# Reading an antibody interface with a peptidylprolyl isomerase

The target is a peptidylprolyl isomerase from Pentapetalae.

Target sequence: MDSREKIEACQQKKNSGNSLFKAGDFRRASENYEKAAQYASFDHLFTHEEKVLANSLCSSCYLNNAACKLRLGEYSEAAKLCTKVLEMDPSNGKALYRRSQAYLRVSDLEKAEEDITRALSIHPNDREMKLVYKQLKEKQREYRAYQAEMSRAIVSRMA

Starting antibody Fv, with heavy (HC) and light (LC) chains each numbered sequentially: VH: QITLKESGPTLVKPTQTLTLTCTFSGFSLSDPFVALSWIRQPPGKALEWLASIIGFLRPQNNPSLKSRLTVTKDTSKNQVVLTMTNMDPVDTATYYCARMPILSGPKSGQAIWGQGTLVTVSS VL: DIQMTQSPSSLSTSVGDRVTITCRASQNIDKNLAWYQQKPGKAPKLLIYAADKLESGVASRFSGSGSGTDFTFTISSLQPEDVATYFCQQYNPFRTTFGQGTKLEIK

Here is the predicted structure of the unmutated complex.
Amino acid sequence: MDSREKIEACQQKKNSGNSLFKAGDFRRASENYEKAAQYASFDHLFTHEEKVLANSLCSSCYLNNAACKLRLGEYSEAAKLCTKVLEMDPSNGKALYRRSQAYLRVSDLEKAEEDITRALSIHPNDREMKLVYKQLKEKQREYRAYQAEMSRAIVSRMA
Amino acid sequence: QITLKESGPTLVKPTQTLTLTCTFSGFSLSDPFVALSWIRQPPGKALEWLASIIGFLRPQNNPSLKSRLTVTKDTSKNQVVLTMTNMDPVDTATYYCARMPILSGPKSGQAIWGQGTLVTVSS
Amino acid sequence: DIQMTQSPSSLSTSVGDRVTITCRASQNIDKNLAWYQQKPGKAPKLLIYAADKLESGVASRFSGSGSGTDFTFTISSLQPEDVATYFCQQYNPFRTTFGQGTKLEIK
Repeated sequence: MDSREKIEACQQKKNSGNSLFKAGDFRRASENYEKAAQYASFDHLFTHEEKVLANSLCSSCYLNNAACKLRLGEYSEAAKLCTKVLEMDPSNGKALYRRSQAYLRVSDLEKAEEDITRALSIHPNDREMKLVYKQLKEKQREYRAYQAEMSRAIVSRMA
Repeated sequence: QITLKESGPTLVKPTQTLTLTCTFSGFSLSDPFVALSWIRQPPGKALEWLASIIGFLRPQNNPSLKSRLTVTKDTSKNQVVLTMTNMDPVDTATYYCARMPILSGPKSGQAIWGQGTLVTVSS
Repeated sequence: DIQMTQSPSSLSTSVGDRVTITCRASQNIDKNLAWYQQKPGKAPKLLIYAADKLESGVASRFSGSGSGTDFTFTISSLQPEDVATYFCQQYNPFRTTFGQGTKLEIK
């Protein structure tokens, strides 16, 4: 399979994944995005222009797979996929947004805040990103209240 | 502003070689997300894709026309040249050059067509 | 290659009517589909790209929908200036194919 055939195969598998995602079959969509990314990730035979096209498709496949992983509750895997996109494109707002969602769901509030504030610096008017930021601040407030309650309980036992 | 214009002969005899030039402005052939494509339309019939040039990649030619087609570029003149050998009356058509997107997304832009040039193949 | 099957091949209807034209792809093309209007002696004019996005400067009565293999083009209220041939185009990274066209006429 030559390099152009690999890029075409990547697009075809990504298309199949998109249809499965729209149908709500997130497991099979994820499998298709993984296969699509495999076609685009073998790069020693790619020309510079083919590499640029392949990286664009590969980033899209990782992001779409991360969306599948979020729907499946596989938050660690979603964060790993977004990290791969950020290694190729450090200012990818969608990757930061989806990784912040993953970190928020596992209560890693410092990493969630880091990612969502970077995403908002790139897309300050994005409604979905603002919603994640609001949810993050609500969880931070709850955690601080819990910490204060536990500190009081510890101090009262020492007396 | 993006523009494309086809130029060349309007009458060609059977068996002769057709040479058409597309002169373009407003975009670069070094952009890997954009193709310059040659497309023809016989009178009253559907459009048929002939060939595309994408960045510095080898041209992609319609396999049904095989070795009849050669596409070359002159980046210093912003020109792409289509050469089609062994012309036949069935090749009578309007020939277009067009800027075409490669991948969906913001980097690819939209399709933009030249005005076309009618080429008649007749003895 | 990806074949595009367009229907109907011709359509005659009245000013103000809703017009629907369909394209079917032989394999999944996601949303990599465009709709064009072509009047006699003129180059194709892009109306819709990415299956459902309206090109700048195109009237809002034109719309598109679909993904995967089945696509629909709609004119919500036909106007006299809409008499033309309409066709779809699929594009994958390196090749493109066109529907055979739909000739639209006013009764």

All structures and binding outcomes here are computed predictions, not measurements.

## Light-chain loops against the target's helices

Problem: LC F94, in CDR-L3, rests against target R4, I7, E8 and L53. Could you tell me whether LC F94D is likely to hurt the interaction?

Solution: Yes, it is predicted to hurt badly, so F94 stays. The variant cannot be placed reliably on the target. Aspartate probably loses the ring's packing against target I7 and L53 while bringing a negative charge near E8.

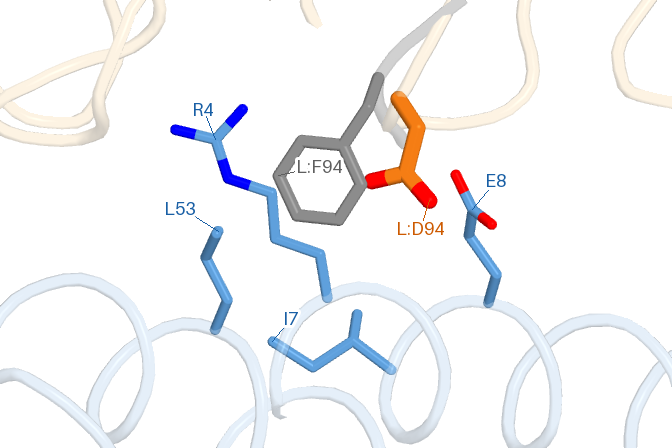
LC F94D is overlaid on the earlier pose, with the old side chain gray, the new one orange, and target R4, I7, E8 and L53 blue. In every panel, a dashed line is a polar contact in that particular model; the description keeps to bonds found in a majority of the models.

Problem: LC D30, in CDR-L1, lies against target N15 and N18 and hydrogen-bonds to N18. Should LC D30H go into the affinity-maturation round?

Solution: No; it severely undermines predicted binding. No dependable complex emerges. The bulkier, mostly neutral histidine may be unable to reproduce aspartate's hydrogen bond to the target amide.

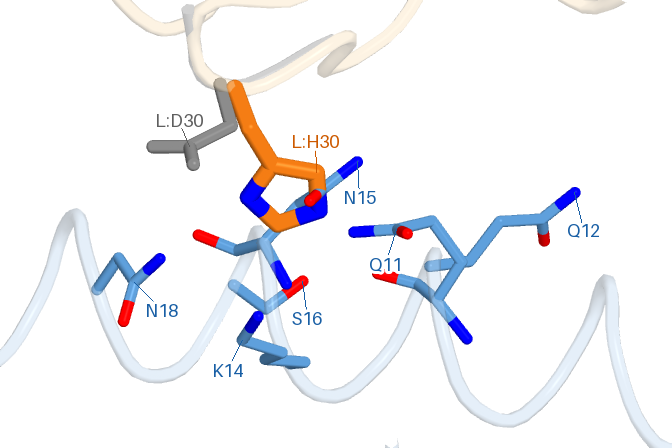
LC D30H is overlaid on the earlier pose near target N15 and N18.

## The heavy chain around target E49 to L57

Problem: HC F33, in CDR-H1, covers target V52, L53 and S56. How would you describe the impact of HC F33M on binding?

Solution: Strongly negative, by prediction. The binding arrangement becomes uncertain. Methionine is also hydrophobic, which suggests that this helical patch favors the ring's broad, rigid shape over a flexible chain.

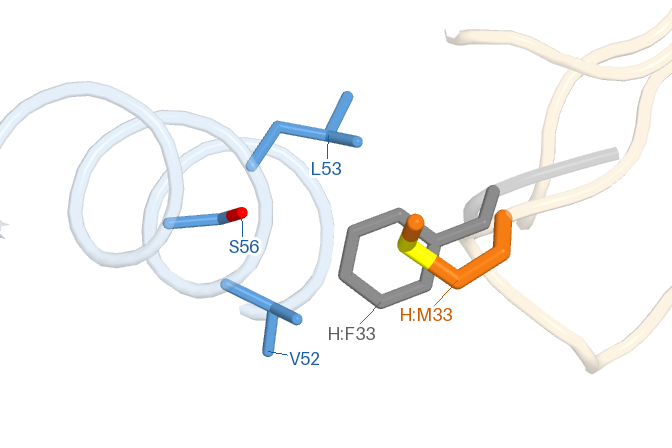
HC F33M is overlaid on the earlier pose beside target V52, L53 and S56.

Problem: HC L57, in CDR-H2, nestles among target R4, T47, E49 and E50. Does HC L57H make this a better binder?

Solution: No, it is predicted to be a much worse one. Its position on the target is unresolved. Although these neighbors are polar, leucine probably fits against their carbon atoms in a way that a flat, polar ring cannot.

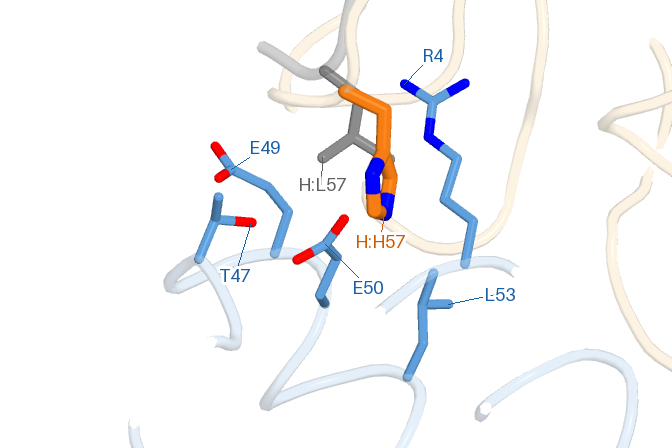
HC L57H is overlaid on the earlier pose among target R4, T47, E49 and E50.

Problem: HC L103, in CDR-H3, presses against target L53 and L57. Is the binder improved by HC L103Y?

Solution: It appears not; modelled binding worsens sharply. There is no trustworthy pose to inspect. Leucines pack well together, and tyrosine may be too long, or its hydroxyl too polar, for this spot.

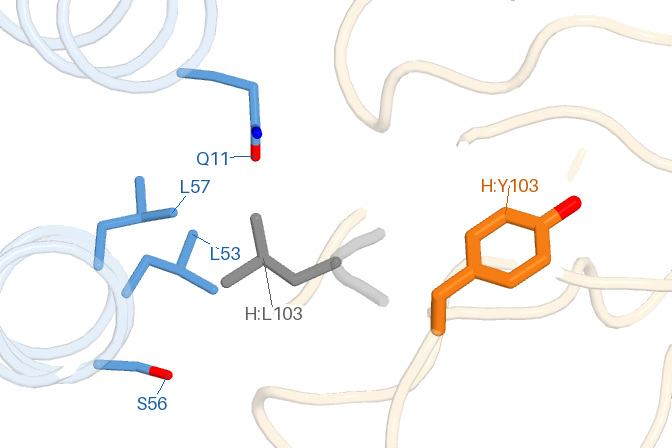
HC L103Y is overlaid on the earlier pose near target L53, S56 and L57.

## The light chain near target E8 and N15

Problem: LC R95, in CDR-L3, only grazes target E8. Is LC R95H likely to hurt the interaction?

Solution: Yes, the predicted loss is large. The model finds no convincing placement. Despite the slight contact, arginine may provide an attraction to the glutamate that a shorter, mostly uncharged histidine lacks.

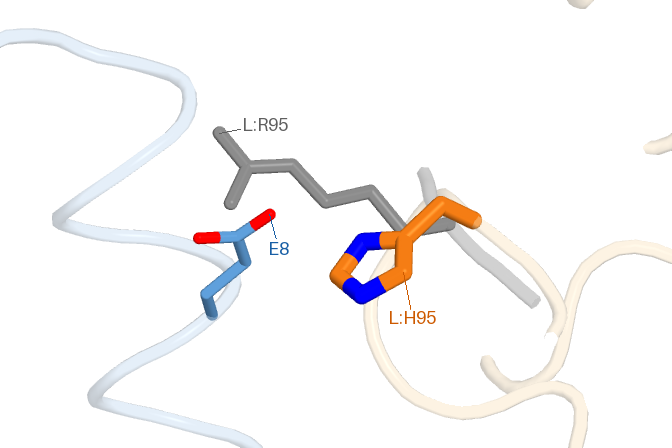
LC R95H is overlaid on the earlier pose beside target E8.

Problem: LC I29, in CDR-L1, makes faint contact with target N15. Should LC I29N go into the affinity-maturation round?

Solution: No; computed binding falls steeply. The complex becomes uncertain, which so faint a contact does not explain. A sizable hydrophobic side chain may support the loop that presents LC N28 and D30 to the target.

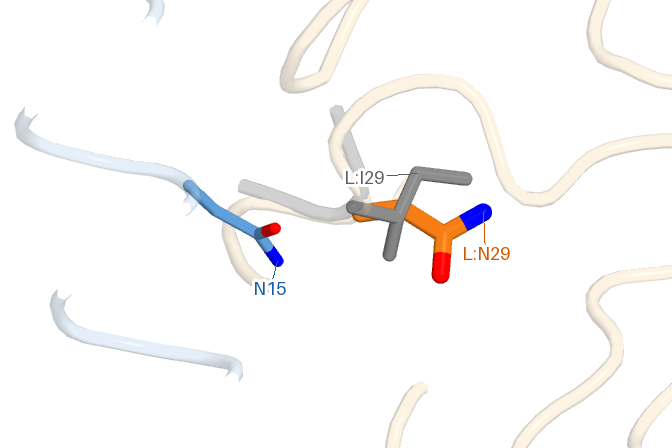
LC I29N is overlaid on the earlier pose beside target N15.

Problem: The working design is still the starting sequence, with LC R95 just reaching target E8. How would you describe the impact of LC R95F?

Solution: Very negative, according to the prediction. No reliable contacts can be read. With both histidine and phenylalanine faring poorly, arginine's charge or flexible reach probably matters more than bulk.

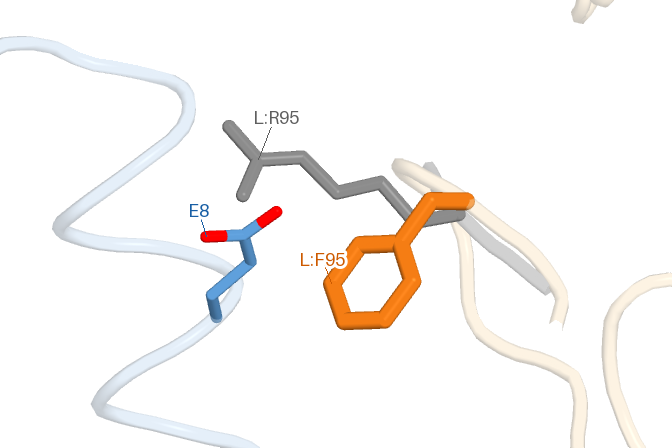
LC R95F is overlaid on the earlier pose next to target E8.

Problem: LC I29 still brushes target N15. Does LC I29Y make this a better binder?

Solution: Yes, it is predicted to, and the change enters the working design. Tyrosine lightly touches target Q12 and N15, too little to explain the gain alone. Its large ring may brace CDR-L1 better than isoleucine, whereas the small, polar asparagine would offer less support.

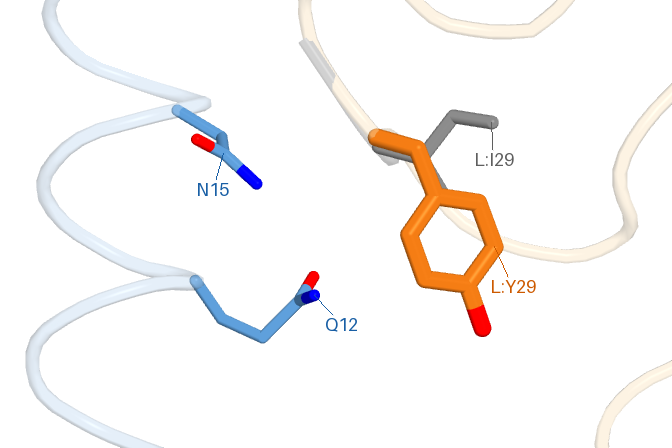
LC I29Y is shown with target Q12 and N15.

## CDR-H1 and CDR-H2 along the helix

Problem: In the new working design, HC F33 still lies across target V52, L53 and S56. Is the binder improved by HC F33R?

Solution: It appears not; predicted binding becomes far worse. The variant has no well-defined placement. Putting a charge against valine and leucine is probably costly, since neither can replace the water it gives up.

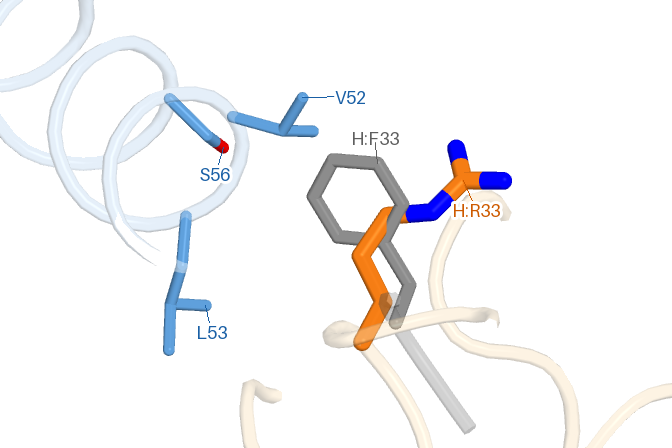
HC F33R is shown with target V52, L53 and S56.

Problem: HC F33G removes the side chain that meets target V52, L53 and S56. Could you say whether it is likely to hurt the interaction?

Solution: Yes, it is expected to hurt greatly. Again the complex cannot be modelled with confidence. Glycine presumably leaves the hydrophobic patch uncovered and may also loosen CDR-H1.

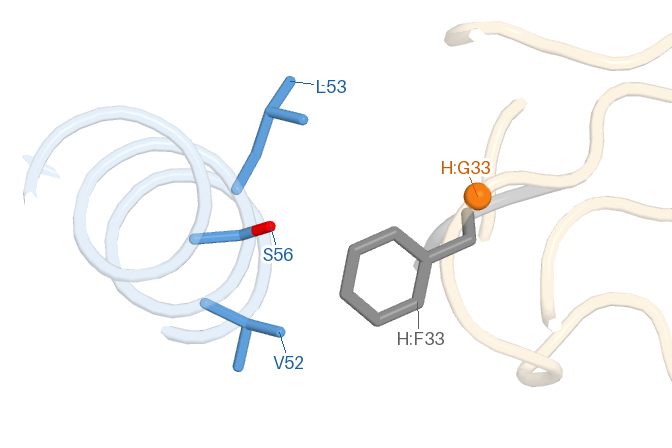
HC F33G is shown with target V52, L53 and S56.

Problem: HC F56, in CDR-H2, leans on target E49 and hydrogen-bonds to it through the backbone. Should HC F56S go into the affinity-maturation round?

Solution: Yes; it boosts predicted binding and joins LC I29Y in the working design. Serine keeps the backbone bond and adds a side-chain hydrogen bond to target E49. A small hydroxyl donor probably suits that carboxylate better than a nonpolar ring does.

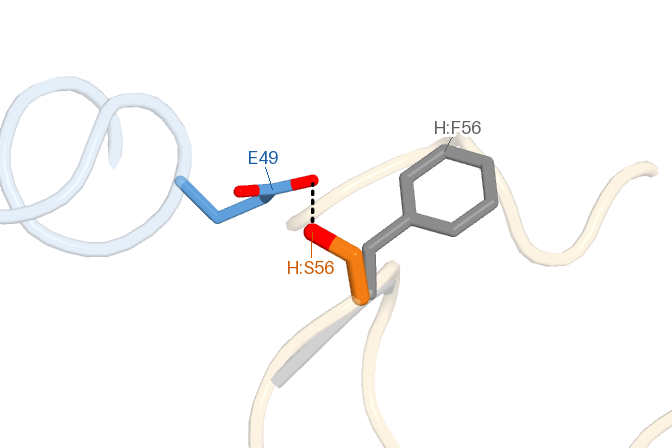
HC F56S is shown with target E49.

## Around target N18 and L53

Problem: LC D30 retains its contact with target N15 and N18, including the hydrogen bond to N18. How would you describe the impact of LC D30T?

Solution: Heavily negative in the prediction, so D30 stays. No credible binding arrangement is found. Threonine and histidine can both form hydrogen bonds, so their shared result suggests a need for aspartate's particular geometry or charge.

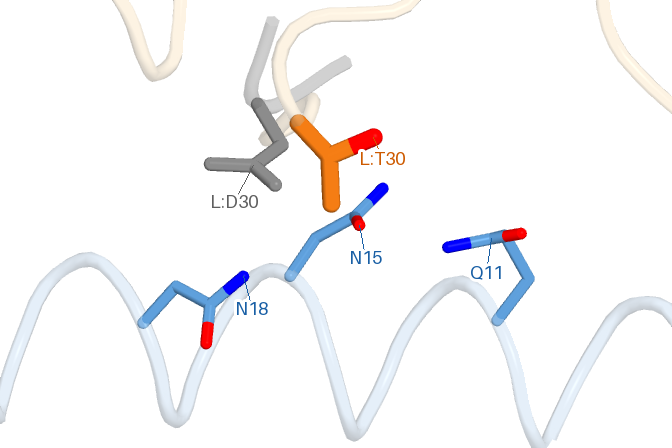
LC D30T is overlaid on the earlier pose near target Q11, N15 and N18.

Problem: HC I102, in CDR-H3, sits against target L53 in the starting design but only skims it in the working design. Does HC I102V make this a better binder?

Solution: Yes, by prediction it does, and the change is kept. Valine settles against target L53 despite being one carbon smaller. Trimming the side chain while keeping its branched, nonpolar character may let the loop sit closer.

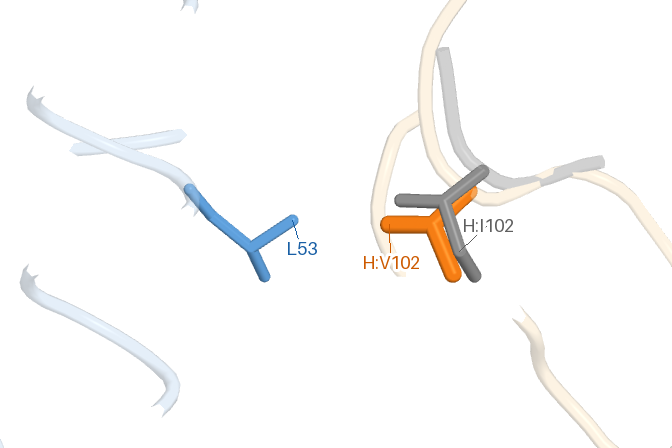
HC I102V is shown with target L53.

Problem: The working design now carries LC I29Y + HC F56S + HC I102V, and HC F33 still covers target V52, L53 and S56. Is this binder improved by HC F33R?

Solution: It appears not; computed binding worsens, though less drastically than in the earlier trial of this change. Arginine keeps only a glancing contact with target L53. The changes kept since then may help hold the complex together without making up for the ring's lost packing.

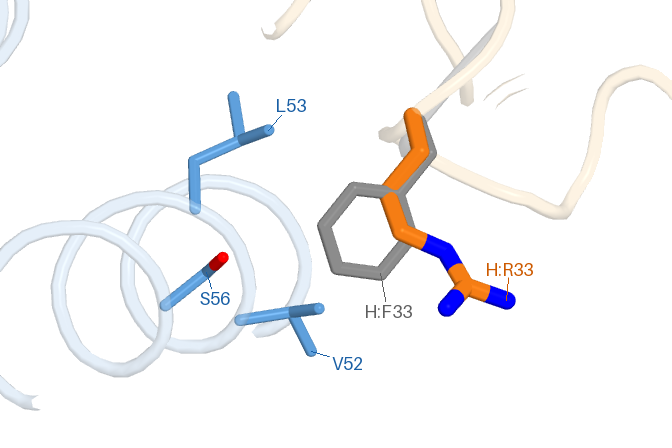
HC F33R is shown beside target V52, L53 and S56.

## The whole interface

The best design carries LC I29Y + HC F56S + HC I102V. It is predicted to bind far better than the start, and its interface is modelled with confidence.

Final sequence: VH: QITLKESGPTLVKPTQTLTLTCTFSGFSLSDPFVALSWIRQPPGKALEWLASIIGSLRPQNNPSLKSRLTVTKDTSKNQVVLTMTNMDPVDTATYYCARMPVLSGPKSGQAIWGQGTLVTVSS VL: DIQMTQSPSSLSTSVGDRVTITCRASQNYDKNLAWYQQKPGKAPKLLIYAADKLESGVASRFSGSGSGTDFTFTISSLQPEDVATYFCQQYNPFRTTFGQGTKLEIK

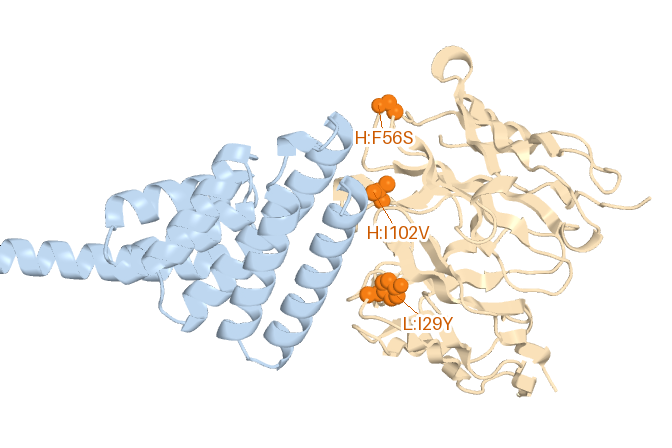
The final complex shows the target in pale blue, the binder in pale orange, and the changed side chains as orange spheres.

The predictions favor closely fitted nonpolar side chains around target L53. These include aromatic rings at HC F33 and LC F94, the compact HC P32 and V102, and leucine at HC L103. HC L57 adds packing against target T47, E49 and E50.

Around that core, they favor well-matched polar partners: a small hydroxyl at HC S56 for target E49, aspartate at LC D30 for target N18, and arginine at LC R95, which forms a salt bridge with target E8 in the final model. That model also has hydrogen bonds from LC Q27, N28 and S67 along the target helix from Q12 to K22, and from HC R58 and Q60 to target R4, though no trial tests them. At LC position 29, tyrosine is favored despite little direct contact.

The predictions argue against putting charge on the hydrophobic patch, giving up its phenylalanine rings, or replacing the binder's contacting leucines with polar rings. They also discourage treating light contact as freedom to substitute, since asparagine at LC position 29 and histidine or phenylalanine at LC position 95 all carry a large predicted cost.